User: The target is an ASCH domain-containing protein from Vibrio: MNTTLQTPKLHNVKIKPEYLNAVVDGKKNFEIRKNDRGYRVGDRVRMSDGDRFVIVRIKYITDYAQTDNHIVFSFDWIQGGIEQIRKQDEAPKMGADSSMKAFVLCQDCLKVMHYTHERHNEDEFCTCGGQLCGCDDCQSEAAKRVVSGAKVFV

The starting minibinder is: GVFRIKITKKQFKRLVMIFFEHPEVVKLFFTNLEDGENYIVAKMKNGTEIIFYYNASEYEEEEQ

This is the structural model for those sequences.
Amino acid sequence: MNTTLQTPKLHNVKIKPEYLNAVVDGKKNFEIRKNDRGYRVGDRVRMSDGDRFVIVRIKYITDYAQTDNHIVFSFDWIQGGIEQIRKQDEAPKMGADSSMKAFVLCQDCLKVMHYTHERHNEDEFCTCGGQLCGCDDCQSEAAKRVVSGAKVFV
Amino acid sequence: GVFRIKITKKQFKRLVMIFFEHPEVVKLFFTNLEDGENYIVAKMKNGTEIIFYYNASEYEEEEQ
């Protein structure tokens, strides 16, 4: 096959949550499975734990030293997310100017916390006593801190 | 509007895991393409939505 291959197939498989974490973390880049699906290099595999999923692209397949009807394939993950069916969009009704916030940032100790719309935050403060802020600059700063290892409190 | 925050490739990898394991996320989509833009689109239980991105083509010499 030197040009137009058949459209790569998409295989849907189940996987345990800890293995999904390992795939996205880059620690698990292979699967051992019964070859009951006709896996081929270039095919995609959608691995789901019922709540979250990852789609990978098969890059190498072998059955060397495997029991009958089993293969090992390696892959690179290409996308992922959560199953939309299980978590409906229950977001509060938003006006045109409603900002989208993931975090609040304490102005004194810089602790990062999840933003909760359901809290009416007139009196809420960080445990250190500082004011919490969710403006755009604080979203950016909170994201930078989280990437650098900061914990996100509830 | 949706807020889009440009980050580095290294920062992107860490944020993917943080959101992938986050109990309060209700929508999540992320990519790991070899060129073009990669995104994390996250919507939290409280209605918050944010996008982080990096351009993979800016890291072309990084082949691992």
């Amino acid at each position: 096959m030197n040009t137009t291959l058949q459209t790569p197939k998409l295989h849907n498989v189940k996987i345990k949550p800890e293995y999904l974490n390992a795939v996205v973390d880059g620690k698990k880049n292979f699967e051992i499975r019964k070859n009951d699906r006709g896996y081929r290099v270039g095919d995609r595999v959608r691995m789901s734990d019922g709540d979250r999923f990852v789609i990978v692209r098969i890059k190498y397949i072998t059955d060397y030293a495997q029991t009958d009807n089993h293969i090992v394939f390696s892959f690179d993950w290409i996308q992922g997310g959560i199953e939309q069916i299980r978590k409906q969009d229950e977001a509060p009704k938003m006006g045109a100017d409603s900002s989208m916030k993931a975090f609040v940032l304490c102005q004194d100790c810089l602790k990062v916390m999840h933003y909760t719309h359901e809290r009416h935050n007139e009196d809420e403060f960080c445990t250190c006593g500082g004011q919490l802020c969710g403006c755009d600059d604080c979203q950016s700063e909170a994201a930078k801190r989280v990437v650098s290892g900061a914990k996100v409190f509830v | 509007g949706v807020f889009r925050i440009k980050i580095t490739k290294k920062q992107f990898k860490r944020l993917v895991m943080i959101f992938f394991e986050h109990p309060e996320v209700v929508k999540l989509f992320f990519t790991n393409l070899e060129d073009g833009e990669n995104y994390i689109v996250a919507k939290m239980k409280n209605g918050t939505e944010i996008i982080f991105y990096y351009n993979a083509s800016e890291y072309e010499e990084e082949e691992q």

Where do they meet?

Model: The binder's helix rests against target L20, N21, V24, R52 and V54, and also reaches V146 and V147. Its second strand and the following loop run along target W77 to I82, joined by backbone hydrogen bonds. All structures and binding effects described here are computed, not measured.

User: What happens with I18A, F20M and L28F?

Model: Binder I18 grazes target V146, F20 sits among target L20, V24, R52 and V54, and L28 lies against target G81 and I82. The predicted effect is strongly negative. No reliable pose emerges, so contacts cannot explain it, and the start remains the running best.

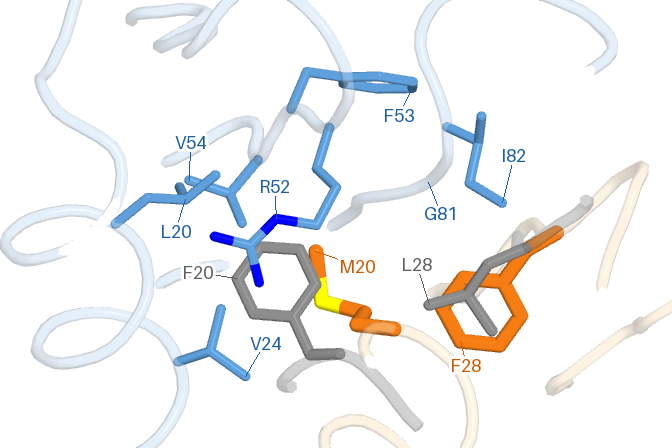
F20M and L28F near target L20, V24, R52, V54, G81 and I82, with old side chains gray, new ones orange and target residues blue. In every panel, a dashed line is a polar contact in that particular model; the text goes by what most predictions agree on, which may be fewer bonds.

User: What about M17Y, V26M and G47V?

Model: Binder M17 rests on target N21, V24 and D25, while V26 brushes target I82 and K87, and G47 target P92. This candidate is a far poorer predicted binder and is dropped. Its placement is uncertain; all three replacements add bulk, so crowding is one possibility.

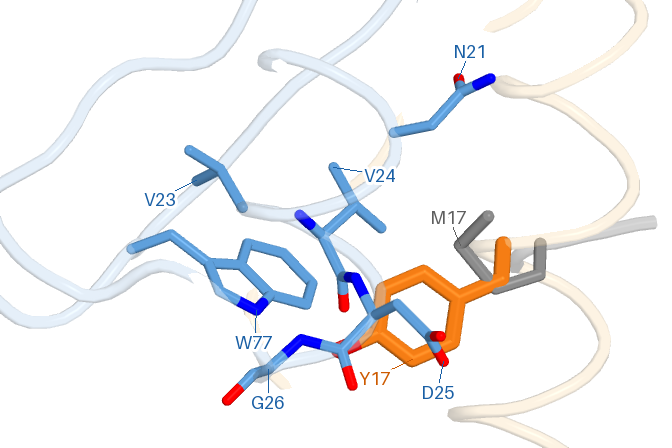
M17Y overlaid on the earlier pose, near target N21, V24 and D25.

User: And F20I, L33F and T48W?

Model: Binder F20 occupies its largely hydrophobic patch, L33 skims target I78, and T48 meets target M100 and K101. The modelled interface deteriorates sharply. I20 retains target R52 but loses L20, V24 and V54, F33 makes only glancing contact, and W48 moves to target Q139. Isoleucine probably cannot cover what the ring covers, though its share of the loss is unknown.

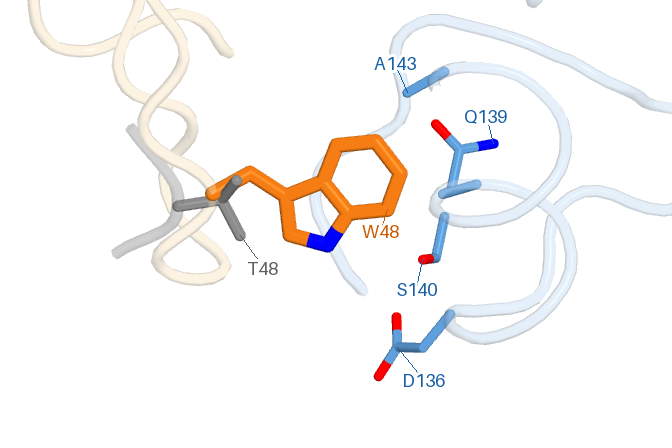
T48W in the new pose, near target D136, Q139, S140 and A143.

User: How do I5Q, L28F and F30R fare?

Model: Binder I5 has no stable contact, L28 pairs with target I82, and F30 lies against target V24, W77, Q79 and G80. The set is expected to reduce affinity greatly, and yields no dependable pose. Putting a charge in F30's mostly nonpolar surroundings is a plausible contributor.

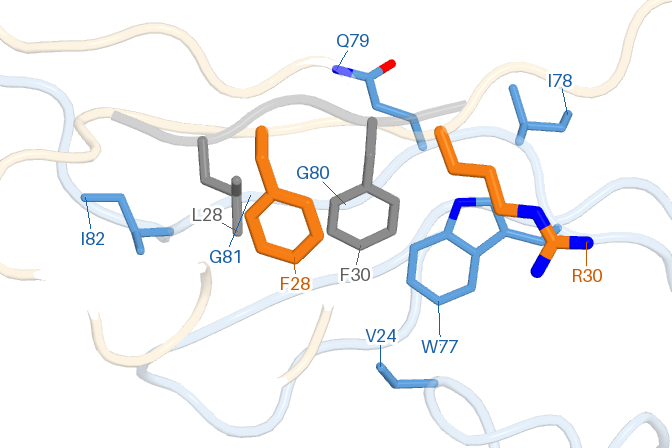
F30R and L28F beside target V24 and W77 to I82.

User: What do I18E and E21N do?

Model: Both positions are in the binder's helix, where I18 lightly touches target V146, and E21 target N21 and R52. The predicted effect is positive, making this the running best. Binder N21 hydrogen-bonds to target N21 and R52, while E18 only grazes target V152, and some packing elsewhere is lost. An amide can both donate and accept hydrogen bonds, which may suit these partners, although neither replacement is tested alone.

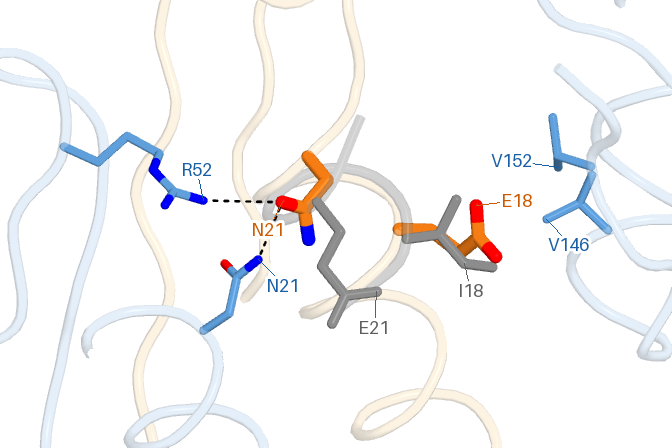
E21N and I18E with target N21, R52, V146 and V152.

User: From there, what about L28F, F30L and N46I?

Model: Binder L28 and F30 pair with target I82 and G80, and loop residue N46 now lies along target S99 to K101. These replacements are predicted to weaken binding severely, leaving no trustworthy pose. Every candidate with L28F has fared this way, but always with F20 or F30 replaced too, so the cause is unresolved.

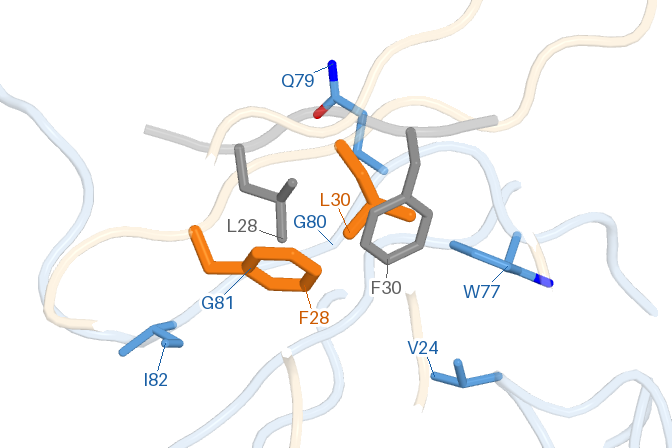
F30L and L28F near target V24, W77, G80, G81 and I82.

User: What follows from K27M, N32T and F52H?

Model: Binder K27 brushes target I82, N32 nestles against target W77 and I78 and bonds to both backbones, and F52 meets target V147. The modelled interface deteriorates badly. The binder shifts, T32 keeps only the backbone bond to target I78, and H52 loses contact. Threonine may be too short to stand in for the amide.

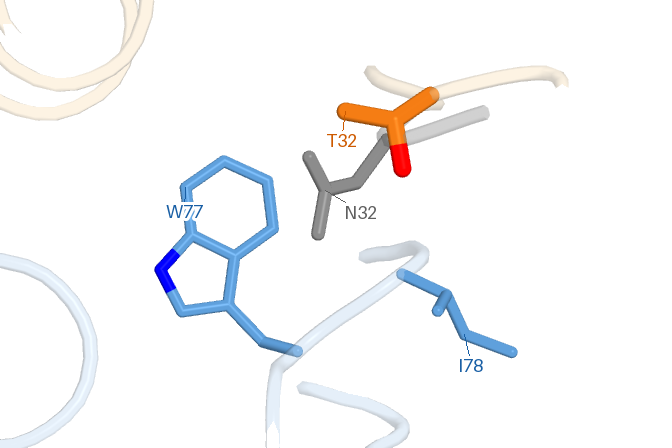
N32T in the new pose, beside target W77 and I78.

User: And F3T with K27N?

Model: These binder strand residues only skim target S140 and I82, respectively. Predicted binding is essentially unchanged, so the running best stays. T3 grazes target M100 and N27 rests on target I85, suggesting that both positions are peripheral.

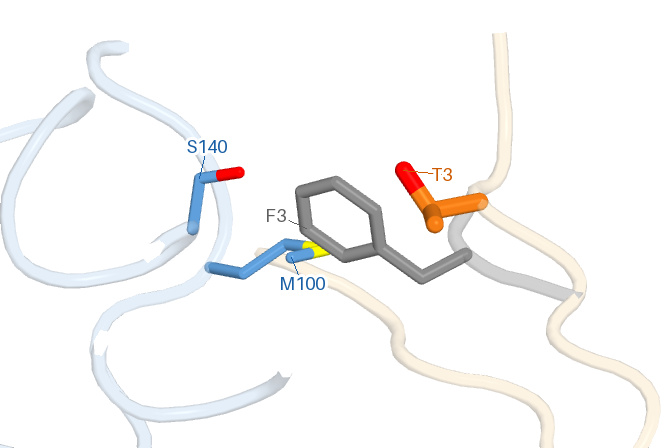
F3T with target M100 and S140.

User: How about F29V, E34P and Y53W?

Model: Binder F29 leans on target Q79, E34 sits near the like-charged target D76, and Y53 has no lasting contact. This candidate is expected to enhance affinity and becomes the running best. The pose adjusts, V29 still meets target Q79, and neither P34 nor W53 holds a contact. Relief of charge repulsion may help, as may valine's preference for strands, but the contributions cannot be separated.

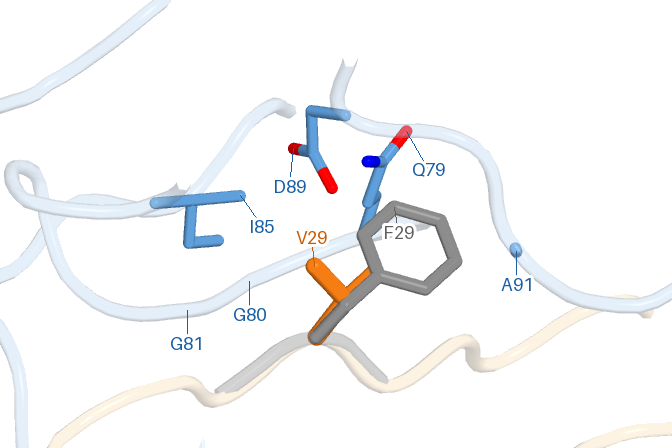
F29V in the new pose, near target Q79, G80, G81 and I85.

User: What comes of T31S, E37I and K43T?

Model: Binder T31 lightly touches target W77 to Q79, while E37 and K43, in the third strand, have no steady partner. The predicted effect is neutral, and none is kept. In a shifted pose, I37 meets target M100 and K101 and forms a backbone hydrogen bond with target H114. The contacts do not explain why these additions bring no gain.

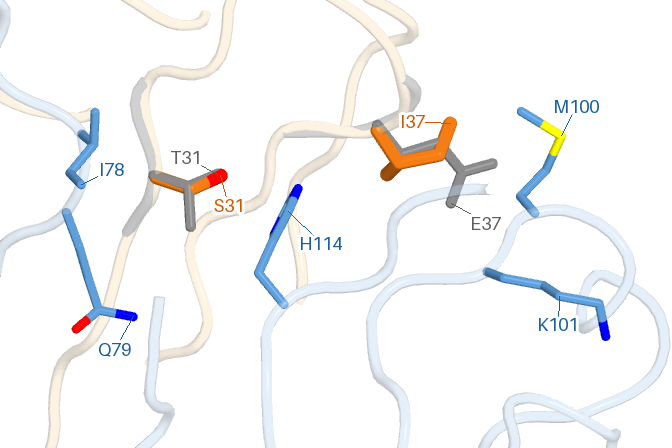
T31S and E37I in the new pose, with target I78, Q79, M100, K101 and H114.

User: What about K6R, V16P and E18Y?

Model: Binder K6 and E18 make no stable contact here, and V16 brushes target V24 and W77. The result is a much poorer predicted binder. Y18 gains target V147 and S148, but the binder moves: F20 loses target V54 and its bond to R52, and binder N21 loses its bond to target N21. Proline, which lacks a backbone NH, may distort the helix carrying both residues.

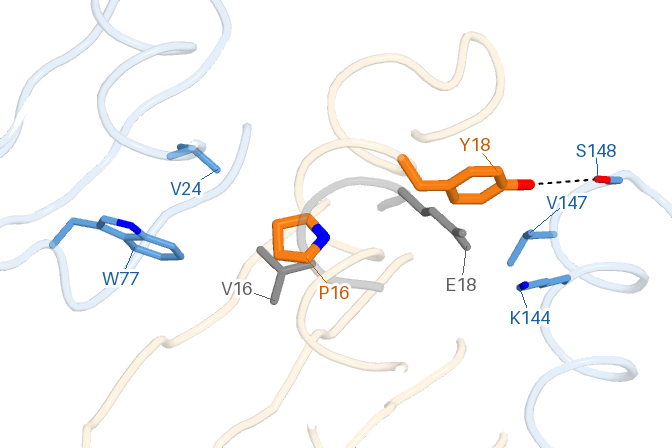
E18Y and V16P near target V24, W77, V147 and S148.

User: And N32D with L33E?

Model: In the binder's loop, N32 bonds to the backbones of target W77 and I78, and L33 grazes I78. The pair is predicted to weaken binding. E33 gains a salt bridge to target R57, but D32 loses the bond to W77, and binder F30 leaves target V24 as the pose shifts. Aspartate cannot donate the amide's hydrogen bond, which probably contributes.

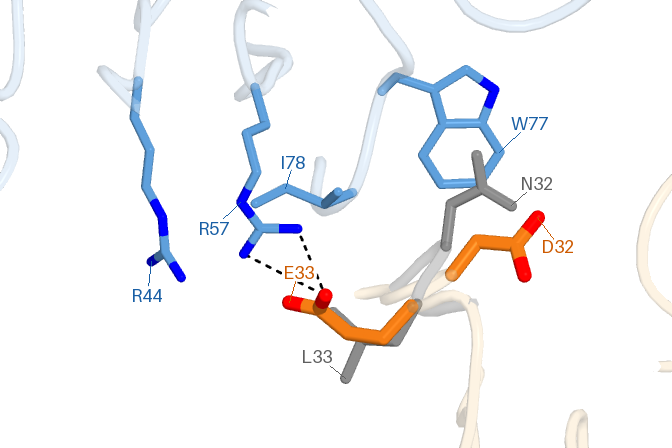
N32D and L33E in the new pose, with target R44, R57, W77 and I78.

User: How do N21E, V29D and W53Y compare?

Model: Binder N21 bonds to target N21 and R52, V29 rests on target Q79, and W53 has no regular partner. The predicted effect is large and negative. E21 loses both bonds, D29 leaves target Q79, and binder F30 slips off target V24. This fits a preference for the amide at position 21, though aspartate may also unsettle the strand.

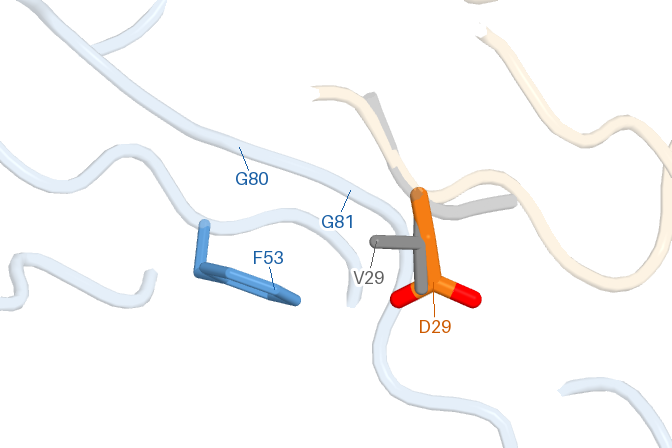
V29D in the new pose, near target F53, G80 and G81.

User: What happens with M17F and T31S?

Model: Binder M17 lies on target N21 and V24, and T31 skims target W77 to Q79. The modelled interface deteriorates greatly. F17 adds target D25, yet binder V29 loses target Q79, F30 loses target V24, and N32 loses its bond to target W77. Since T31S also appears in a neutral candidate, the rigid ring at position 17 is the likelier cause.

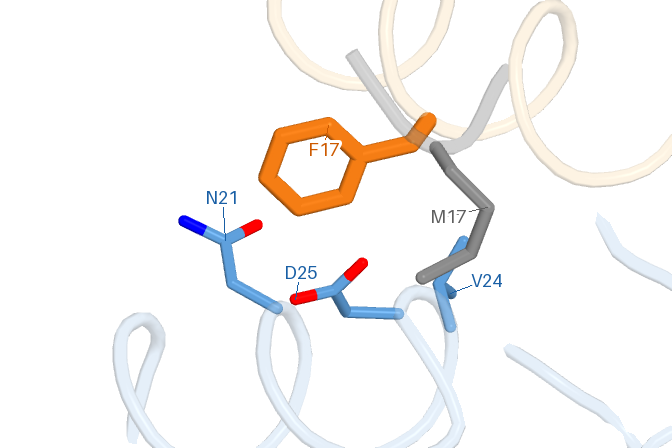
M17F beside target N21, V24 and D25.

User: What about F3R, V26K and K27I?

Model: All three binder residues make only faint contact: F3 with target M100, V26 with target I82 and Q84, and K27 with I82. Expected affinity stays about level, and the running best stands. The pose shifts, R3 and K26 hold no contact, I27 grazes target V146, and binder V25 meets target I82. There was probably little to lose at these positions.

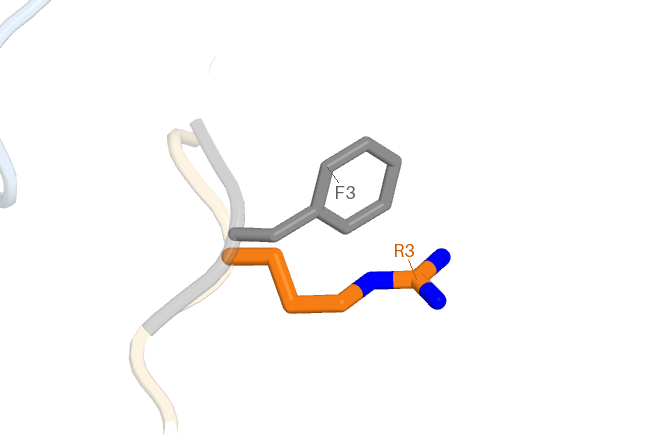
F3R in the new pose, with no target residue near enough to draw.

User: And L28A, V29Y and W53Y?

Model: Binder L28 covers target G81 and I82, V29 meets target Q79, and W53 has no steady contact. These replacements are expected to reduce affinity. A28 keeps its backbone bond to target I82 but loses G81, Y29 turns to target F53, and the shifted binder's F30 leaves target V24. Backbone pairing may need suitable side chains to hold the strand in place.

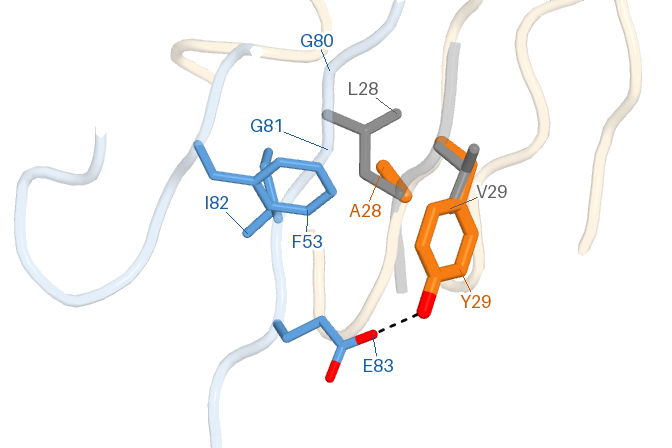
L28A and V29Y in the new pose, near target F53, G81 and I82.

User: What do R14N and F20Q do?

Model: Binder R14 now has no stable contact, whereas F20 touches target L20, V24, R52, V54 and G81. The pair is predicted to weaken binding greatly, and no reliable pose is found. Polar glutamine is probably a poor substitute for the ring on this patch.

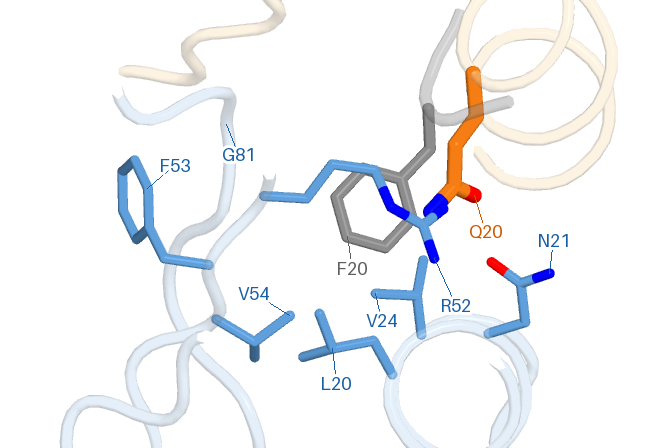
F20Q overlaid on the earlier pose, among target L20, V24, R52, V54 and G81.

User: Which design is best overall?

Model: The one carrying I18E, E21N, F29V, E34P and Y53W: GVFRIKITKKQFKRLVMEFFNHPEVVKLVFTNLPDGENYIVAKMKNGTEIIFWYNASEYEEEEQ

It is a far better predicted binder than the start, with a confidently modelled interface.

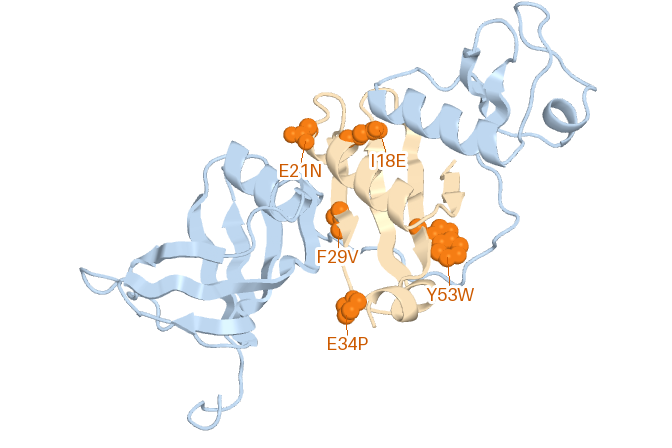
The final complex, with the target pale blue, the binder pale orange and side chains that differ from the start as orange spheres.

User: What does this target want from a binder?

Model: On the binder's helix, the predictions favor aromatic F20 against target L20, V24, R52 and V54, flexible M17 beside target V24, and a neutral amide at position 21 bonding to target N21 and R52. Along the second strand and loop, they favor backbone pairing of binder L28, F30 and N32 with target I82, G80 and I78. There, leucine covers target G81 and I82, phenylalanine spans target V24 and W77, and asparagine bonds to W77's backbone. Valine suffices at binder position 29, and an uncharged residue at 34 appears to suit nearby target D76.

The predictions argue against replacing F20 or F30, placing proline at 16 or a ring at 17, or putting acids at 21, 29 or 32. Because replacements come in groups, each preference is an inference. Across these candidates, new peripheral contacts do not make up for the predicted cost of disturbing the central ones.